Interface replacements in a minibinder against SoxS

Target, the Escherichia coli regulatory protein SoxS: SHQKIIQDLIAWIDEHIDQPLNIDVVAKKSGYSKWYLQRMFRTVTHQTLGDYIRQRRLLLAAVELRTTERPIFDIAMDLGYVSQQTFSRVFRRQFDRTPSDYRHRL

Starting minibinder, 92 residues: MESFEERKRRQLEALFKLVERDVYRRNPRLREYKEEFERKLRKIGSKSGALEASVFMLDLLDKARAAPKPLSDEEVERILSAFRAIVRRYAQ

In silico complex, binder last:
């Protein structure tokens, strides 16, 4: 079923979330066209594949922020952001606070 | 030097300490499960399971810190349900 296919894909994505991932990579792994994969993914999860990957990577960042003192710049670069400024804007959109605020308070 | 898996293990242990420090005193219902949370989540060996364990503990920490009162029985049950689902899926 589409649900089982997408659940298996999510497990694969989570196993590879620390590596470069984009729609092309995921589509090649799945064996489906990008268009069909996105349609299935949105039907099952109510979000795009790209949004899911971004969201999960920001969860990795959130764990790093709470559990280490790694510079925010390094966290952003490890996740492939072009700048700390871009990372901070995207992080704030998901967590309602900047990475610095998230690290140091609720 | 440190692998992804080693980093995730270290981060999970750090989350255990933060929850111990900031959550269990105000939430004795959750405190009853501390030993089970730690024991079962430590046994998860896959990358995806290790991430889910850290996310579970992070979500628990953040919810309990943000709450003005101890978590309700209903909120605790939802947390336990989420925990059991992770264990069923990723523990041996």
């Amino acid at each position: 079923s589409h649900q089982k296919i997408i659940q298996d894909l999510i497990a694969w994505i989570d196993e590879h979330i620390d590596q470069p991932l984009n729609i092309d990579v995921v589509a090649k792994k799945s064996g489906y066209s990008k268009w069909y994969l996105q349609r299935m993914f949105r039907t099952v999860t109510h979000q795009t594949l790209g949004d899911y990957i971004r969201q999960r990577r920001l969860l990795l960042a959130a764990v790093e922020l709470r559990t280490t003192e790694r510079p925010i710049f390094d966290i952003a670069m490890d996740l492939g952001y072009v700048s700390q400024q871009t990372f901070s804007r995207v992080f704030r959109r998901q967590f309602d606070r900047t990475p610095s605020d998230y690290r140091h308070r609720l | 030097m440190e692998s992804f898996e080693e980093r995730k293990r270290r981060q999970l242990e750090a989350l255990f300490k933060l929850v111990e420090r900031d959550v269990y005193r105000r939430n004795p219902r959750l405190r009853e499960y501390k030993e089970e949370f730690e024991r079962k989540l430590r046994k998860i060996g896959s990358k995806s399971g290790a991430l889910e364990a850290s996310v579970f503990m992070l979500d628990l920490l953040d919810k309990a810190r943000a709450a003005p009162k101890p978590l309700s029985d209903e909120e605790v049950e939802r947390i336990l349900s989420a925990f059991r689902a992770i264990v069923r899926r990723y523990a041996q």

The site centred on a largely nonpolar stretch of target helix (Leu59, Leu60, Val63, Thr67). Target Asp14, Glu15, Asp18 and Glu64 supplied negative charge around it, and Arg56, Arg66, Arg97 and Arg105 positive charge. The binder met it with helices 1 and 3.

All structures and effects here were computed by comparing predicted complexes, and none was measured. Each candidate was made from and compared with the best design so far, called the reference.

1. F4N + Q11H + S48R. Binder Phe4 had rested on target Asp18, Gln11 on target Val63 and Thr67 with a hydrogen bond to Glu64, and Ser48 on target Asp14 and Glu15. Predicted binding was reduced. Asn4 and His11 kept those partners and Arg48 formed a salt bridge with Asp14, but binder Arg7 lost target Glu64 and binder Val55 left target Leu59. No single replacement could be blamed.

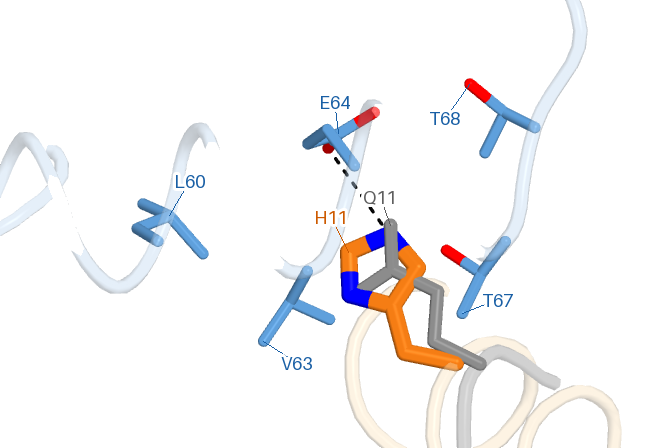
Q11H, with the old side chain in gray, the new one in orange, and target residues including Val63, Glu64 and Thr67 in blue. Here and below, any dashes link polar atoms that lie close in one sampled model; the description keeps to bonds found in a majority of the models.

2. Q11S. This shortened the helix 1 glutamine that spanned target Val63, Glu64 and Thr67. Computed binding went down slightly. Ser11 hydrogen-bonded to Thr67 but was probably too short to reach the other two.

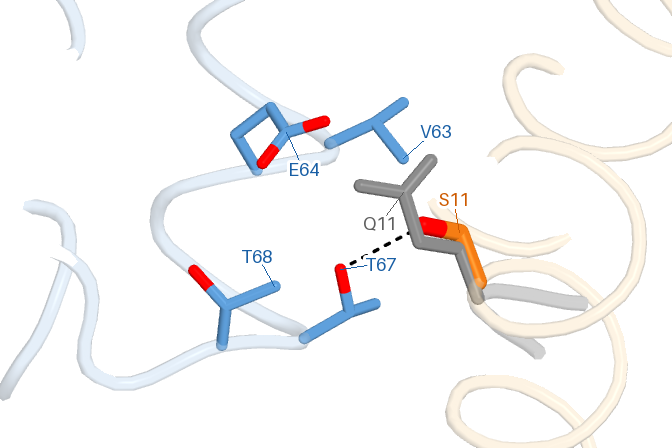
Q11S beside target Val63, Glu64 and Thr67.

3. Q11L + D62W + R89Q. Alongside binder Gln11, this replaced Asp62, which had bonded to target Arg66 and Tyr102, and Arg89 in helix 4, which had grazed target Gln7 and Ala11. The set was predicted to weaken binding greatly. The binder shifted, with Leu11 on target Val63 and Trp62 against target Arg66 and Leu106. Losing the polar bonds at both positions may have contributed.

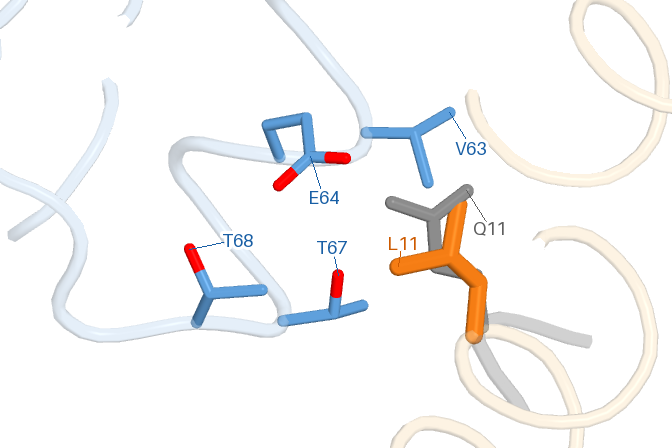
Q11L near target Val63, Glu64 and Thr67.

4. Q11N + S48K. Binder Gln11 and Ser48 had hydrogen-bonded to target Glu64 and Glu15, respectively. Predicted binding was essentially unchanged, and the starting design remained the reference. Asn11 bonded to target Thr67 and Lys48 paired with target Asp14, perhaps an even exchange of polar contacts.

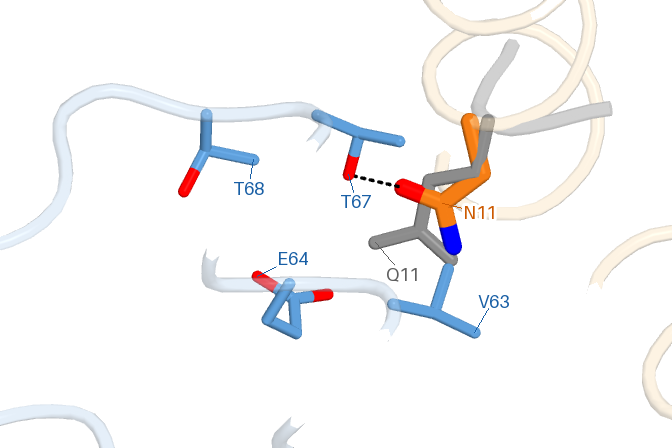
Q11N with target Val63, Glu64 and Thr67.

5. K8M + R65L. Binder Lys8 had skimmed target Leu60 and Val63, while Arg65 in helix 3 lay on target Leu106, near the like-charged Arg66. Computed binding went up, making this the reference. Met8 settled on target Leu60 and Leu65 against target Arg105, which also paired with binder Asp22. Added nonpolar contact or reduced repulsion could each have helped.

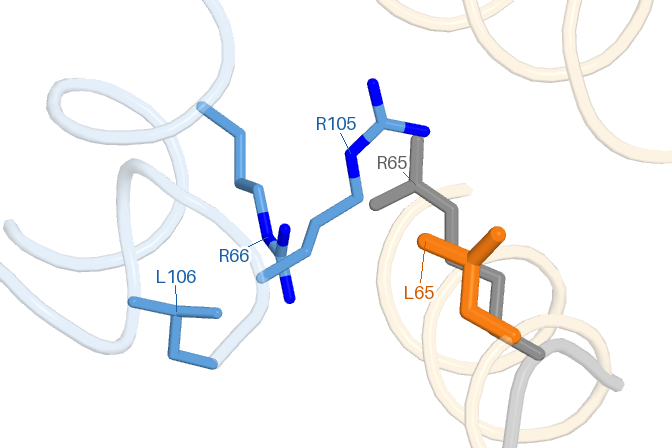
R65L among target Arg66, Arg105 and Leu106.

6. Q11F. Binder Gln11 still touched target Val63 and Thr67 and bonded to Glu64. The replacement was predicted to strengthen binding and was carried forward. Phe11 gave up the hydrogen bond but covered Val63 and Thr67, whose methyl groups plausibly suited its ring. The binder also moved, bringing its Lys47 to target Asp18 and its Ser48 into hydrogen bonds with target Asp14, so the gain may not have been local.

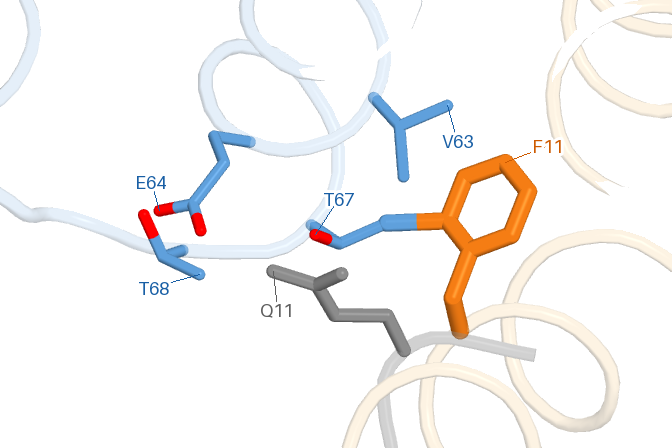
Q11F next to target Val63, Glu64 and Thr67.

7. K47Y + D59W. In binder helix 3, Lys47 had touched target Glu15 and formed a salt bridge with Asp18, while Asp59 had only brushed target Arg97 and Tyr102. Predicted binding was sharply reduced. In a shifted complex, Tyr47 lay on target Asp14 and Glu15, and Trp59 found no stable partner. Removing a positive charge from beside the acidic patch was one possible cause.

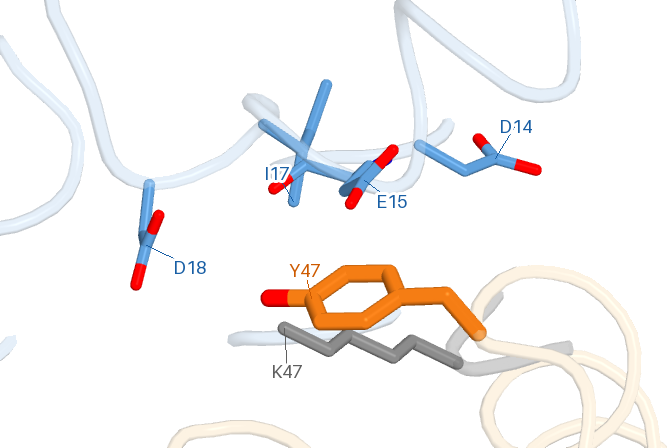
K47Y with target Asp14, Glu15 and Asp18.

8. S46Y. Ser46, in a binder loop, had made only marginal contact with target Asp14 and Glu15. Tyrosine was computed to be highly unfavorable. The binder could not be placed reliably, so contacts offered no explanation.

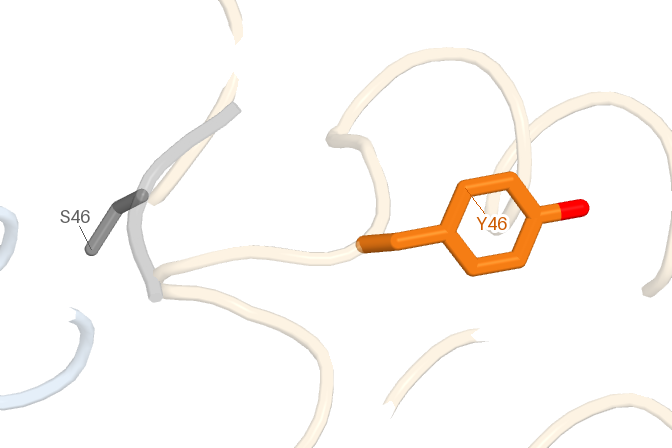
S46Y, with the old binder laid onto the new pose and no target residue close enough to draw.

9. S48R. Binder Ser48 had held target Asp14 through backbone and side-chain hydrogen bonds. Computed binding went down steeply. Arg48 made a salt bridge with Asp14, but lost the backbone bond and approached target Arg56. Repulsion and the loss of serine's close fit probably outweighed the new ion pair.

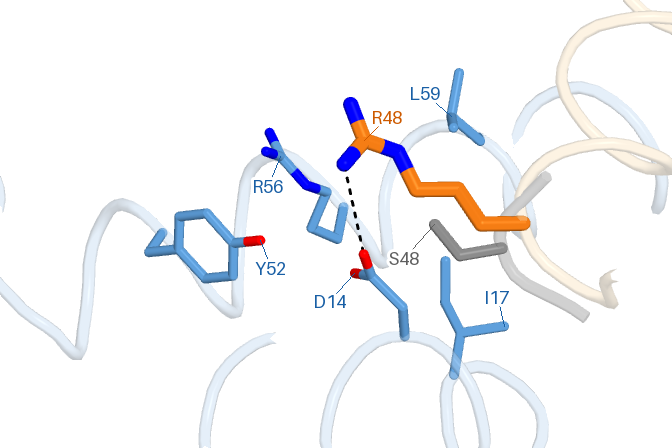
S48R amid target Asp14, Ile17, Arg56 and Leu59.

10. K47L + S48K + E52I. These binder residues had bonded to target Asp18, Asp14 and Arg56, respectively. Together the replacements were predicted to weaken binding severely. No dependable arrangement emerged, possibly because so much of the polar anchoring on helix 3 was altered at once.

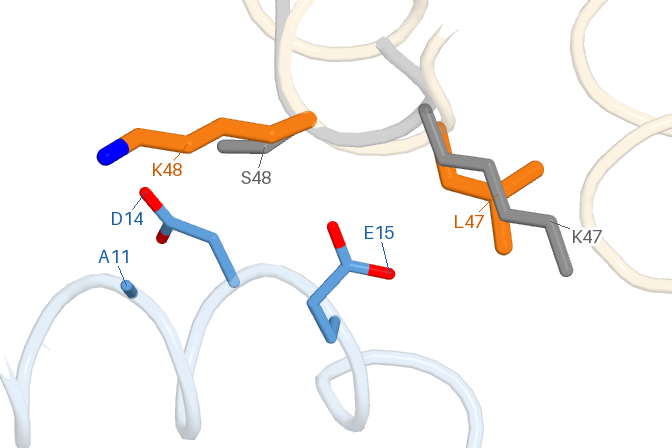
S48K and K47L near target Ala11, Asp14 and Glu15, with the old binder laid onto the new pose.

11. K47H + D62Q. Binder Lys47 had paired with target Asp18, and binder Asp62 with target Arg66 and Arg97. Predicted binding was greatly reduced, and the binder's position became uncertain. Both new side chains are largely neutral, so they presumably could not replace the salt bridges.

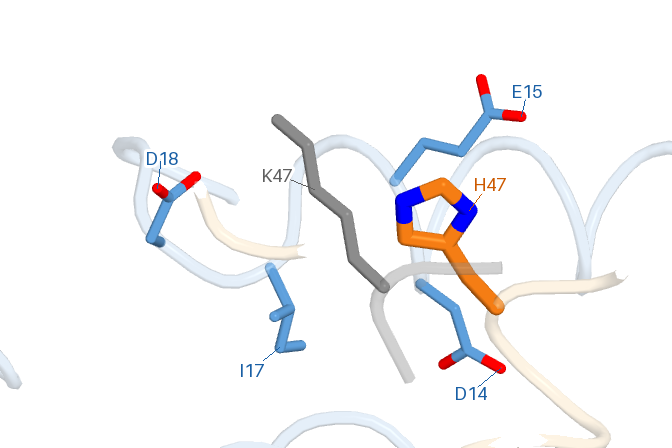
K47H beside target Asp14, Glu15 and Asp18.

12. F11R + S48K. Binder Phe11 had covered target Val63 and Thr67, and Ser48 had bonded to target Asp14. The pair was computed to be unfavorable. Arg11 and Lys48 formed salt bridges with target Glu64 and Asp14, but the binder moved and its Lys47 left target Asp18. The new pairs apparently did not make up for the displaced contacts.

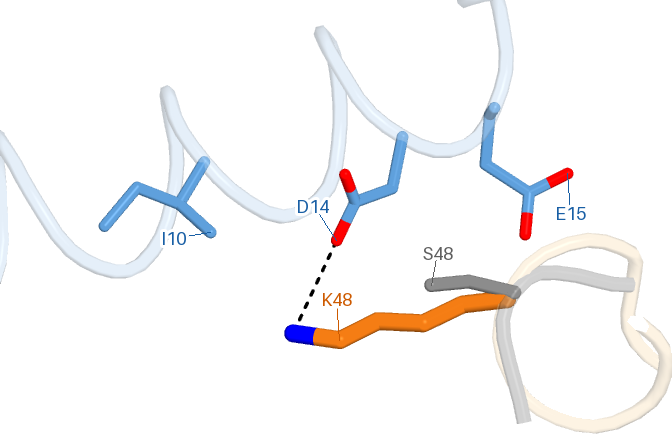
S48K near target Ile10, Asp14 and Glu15, with the old binder superimposed on the new pose.

13. K47L + S48K + D62E. Binder Lys47 and Ser48 had engaged the target's acidic patch, and Asp62 had bridged target Arg66 and Arg97. Computed binding fell by a wide margin. There was no trustworthy complex to inspect, though keeping a negative charge at binder position 62 was evidently not enough in this combination.

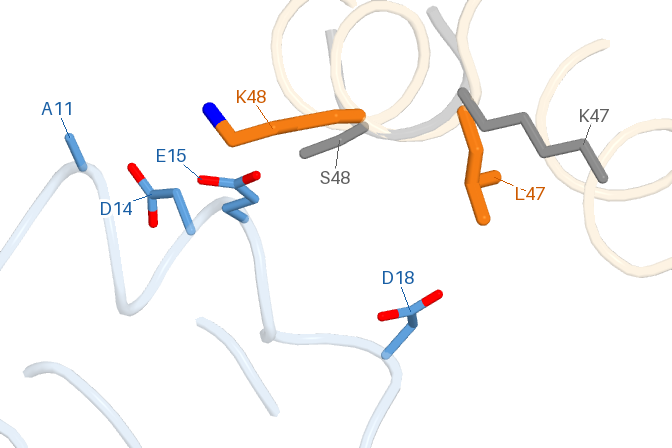
S48K and K47L by target Asp14, Glu15 and Asp18, with the old binder laid onto the new pose.

14. F11Q + S48Q. The binder's Phe11 had lain on target Val63 and Thr67, and its Ser48 against target Asp14. This candidate was predicted to weaken binding. Gln11 touched only Thr67, while Gln48 kept the backbone bond to Asp14 without the side-chain bond, and binder Asp62 lost target Arg97. Glutamine may have been too long to reproduce serine's geometry.

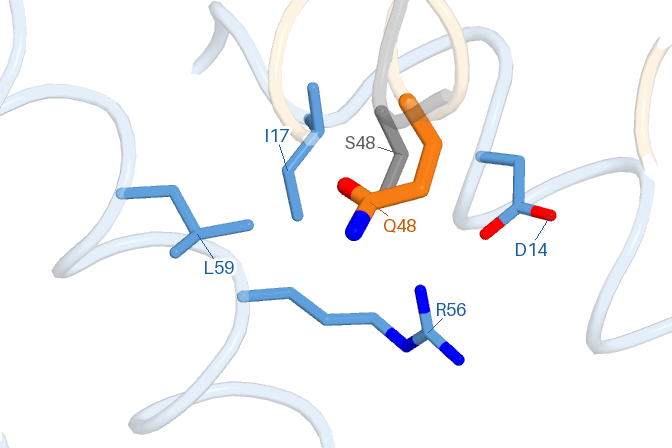
S48Q with target Asp14, Ile17, Arg56 and Leu59.

15. S48K. Only the binder serine that hydrogen-bonded to target Asp14 was replaced. Predicted binding was much reduced. The binder shifted, Lys48 contacted target Ala11 and Glu15, and binder Lys47 lost target Asp18. Lysine had been tolerated alongside Q11N in candidate 4, which suggested that serine mattered more once it was bonded closely to Asp14.

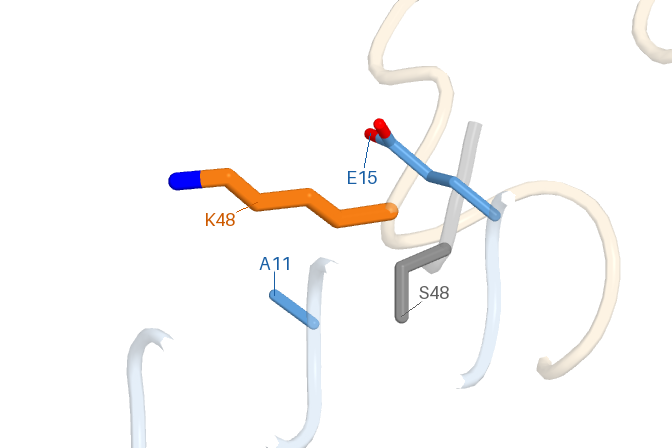
S48K near target Ala11 and Glu15, with the old binder overlaid on the new pose.

16. F11Q + L18E + L65R. Binder Phe11 had touched target Val63 and Thr67, Leu18 in helix 1 had no consistent partner, and Leu65 had grazed target Arg105. Predicted binding was improved, and this became the reference. Glu18 formed a salt bridge with Arg105 and Gln11 bonded to Thr67, while Arg65 sat near the like charges of target Arg66 and Arg105. Since the other two replacements restored starting residues, Glu18 seemed the likeliest contributor, although it was never tested alone.

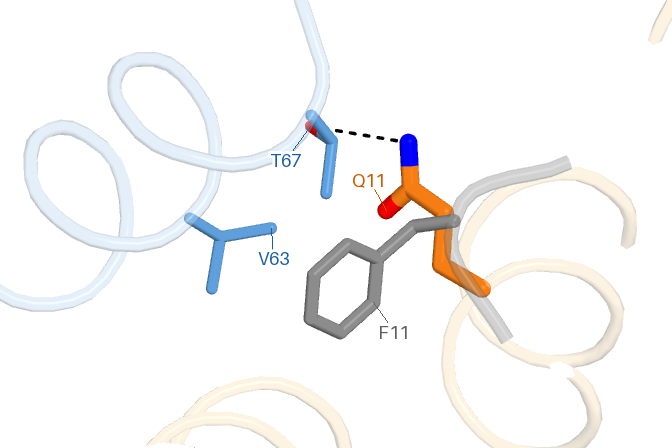
F11Q beside target Val63 and Thr67.

17. L61A. Leu61, in binder helix 3, had made no lasting contact with the target. Computed binding went up slightly, and the replacement was kept. Ala61 made none either, but binder Gln11 regained target Val63 and Glu64, and binder Ala14 met target Thr67. The effect was probably indirect, perhaps a small settling of the helices.

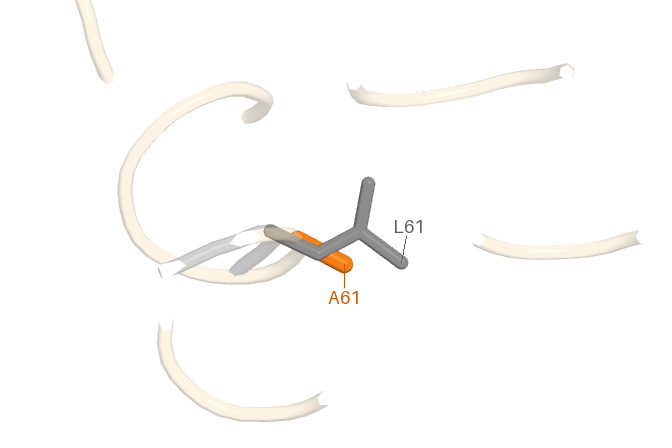
L61A, with no target residue near enough to draw.

Candidate 17 was the best overall. It differed from the start by K8M + L18E + L61A, its interface was modelled with confidence, and its predicted binding was far stronger than that of the starting design.

Final sequence: MESFEERMRRQLEALFKEVERDVYRRNPRLREYKEEFERKLRKIGSKSGALEASVFMLDLADKARAAPKPLSDEEVERILSAFRAIVRRYAQ

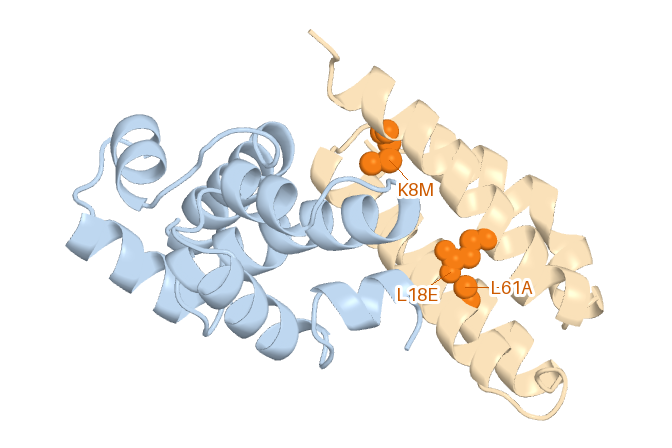
The whole final complex, with the target pale blue, the binder pale orange and the side chains that differ from the start as orange spheres.

The predictions favored a nonpolar centre flanked by complementary charges. Binder Leu51 and Val55 covered the patch formed by target Leu59, Leu60 and Val63, though neither was varied. Binder position 11 suited a side chain able to span target Val63 and Thr67: phenylalanine beat glutamine in a direct comparison, glutamine served in the final design, and serine did slightly worse than glutamine. Methionine at binder position 8 came with a favorable pair of replacements, and alanine at 61 gave a small gain.

At the target's acidic edge, the predictions favored binder Lys47 facing Asp18 and a small hydrogen-bonding Ser48 against Asp14. Opposite the target's arginines they favored binder carboxylates: Glu52 for Arg56, Asp62 for Arg66 and Arg97, and Glu18 for Arg66 and Arg105. They disfavored tyrosine at binder position 46 and, once serine was bonded to target Asp14, long side chains at 48, even those offering a salt bridge. Every combination that removed the charge from binder position 47, 52 or 62 was also computed to be highly unfavorable, although none of those replacements was isolated.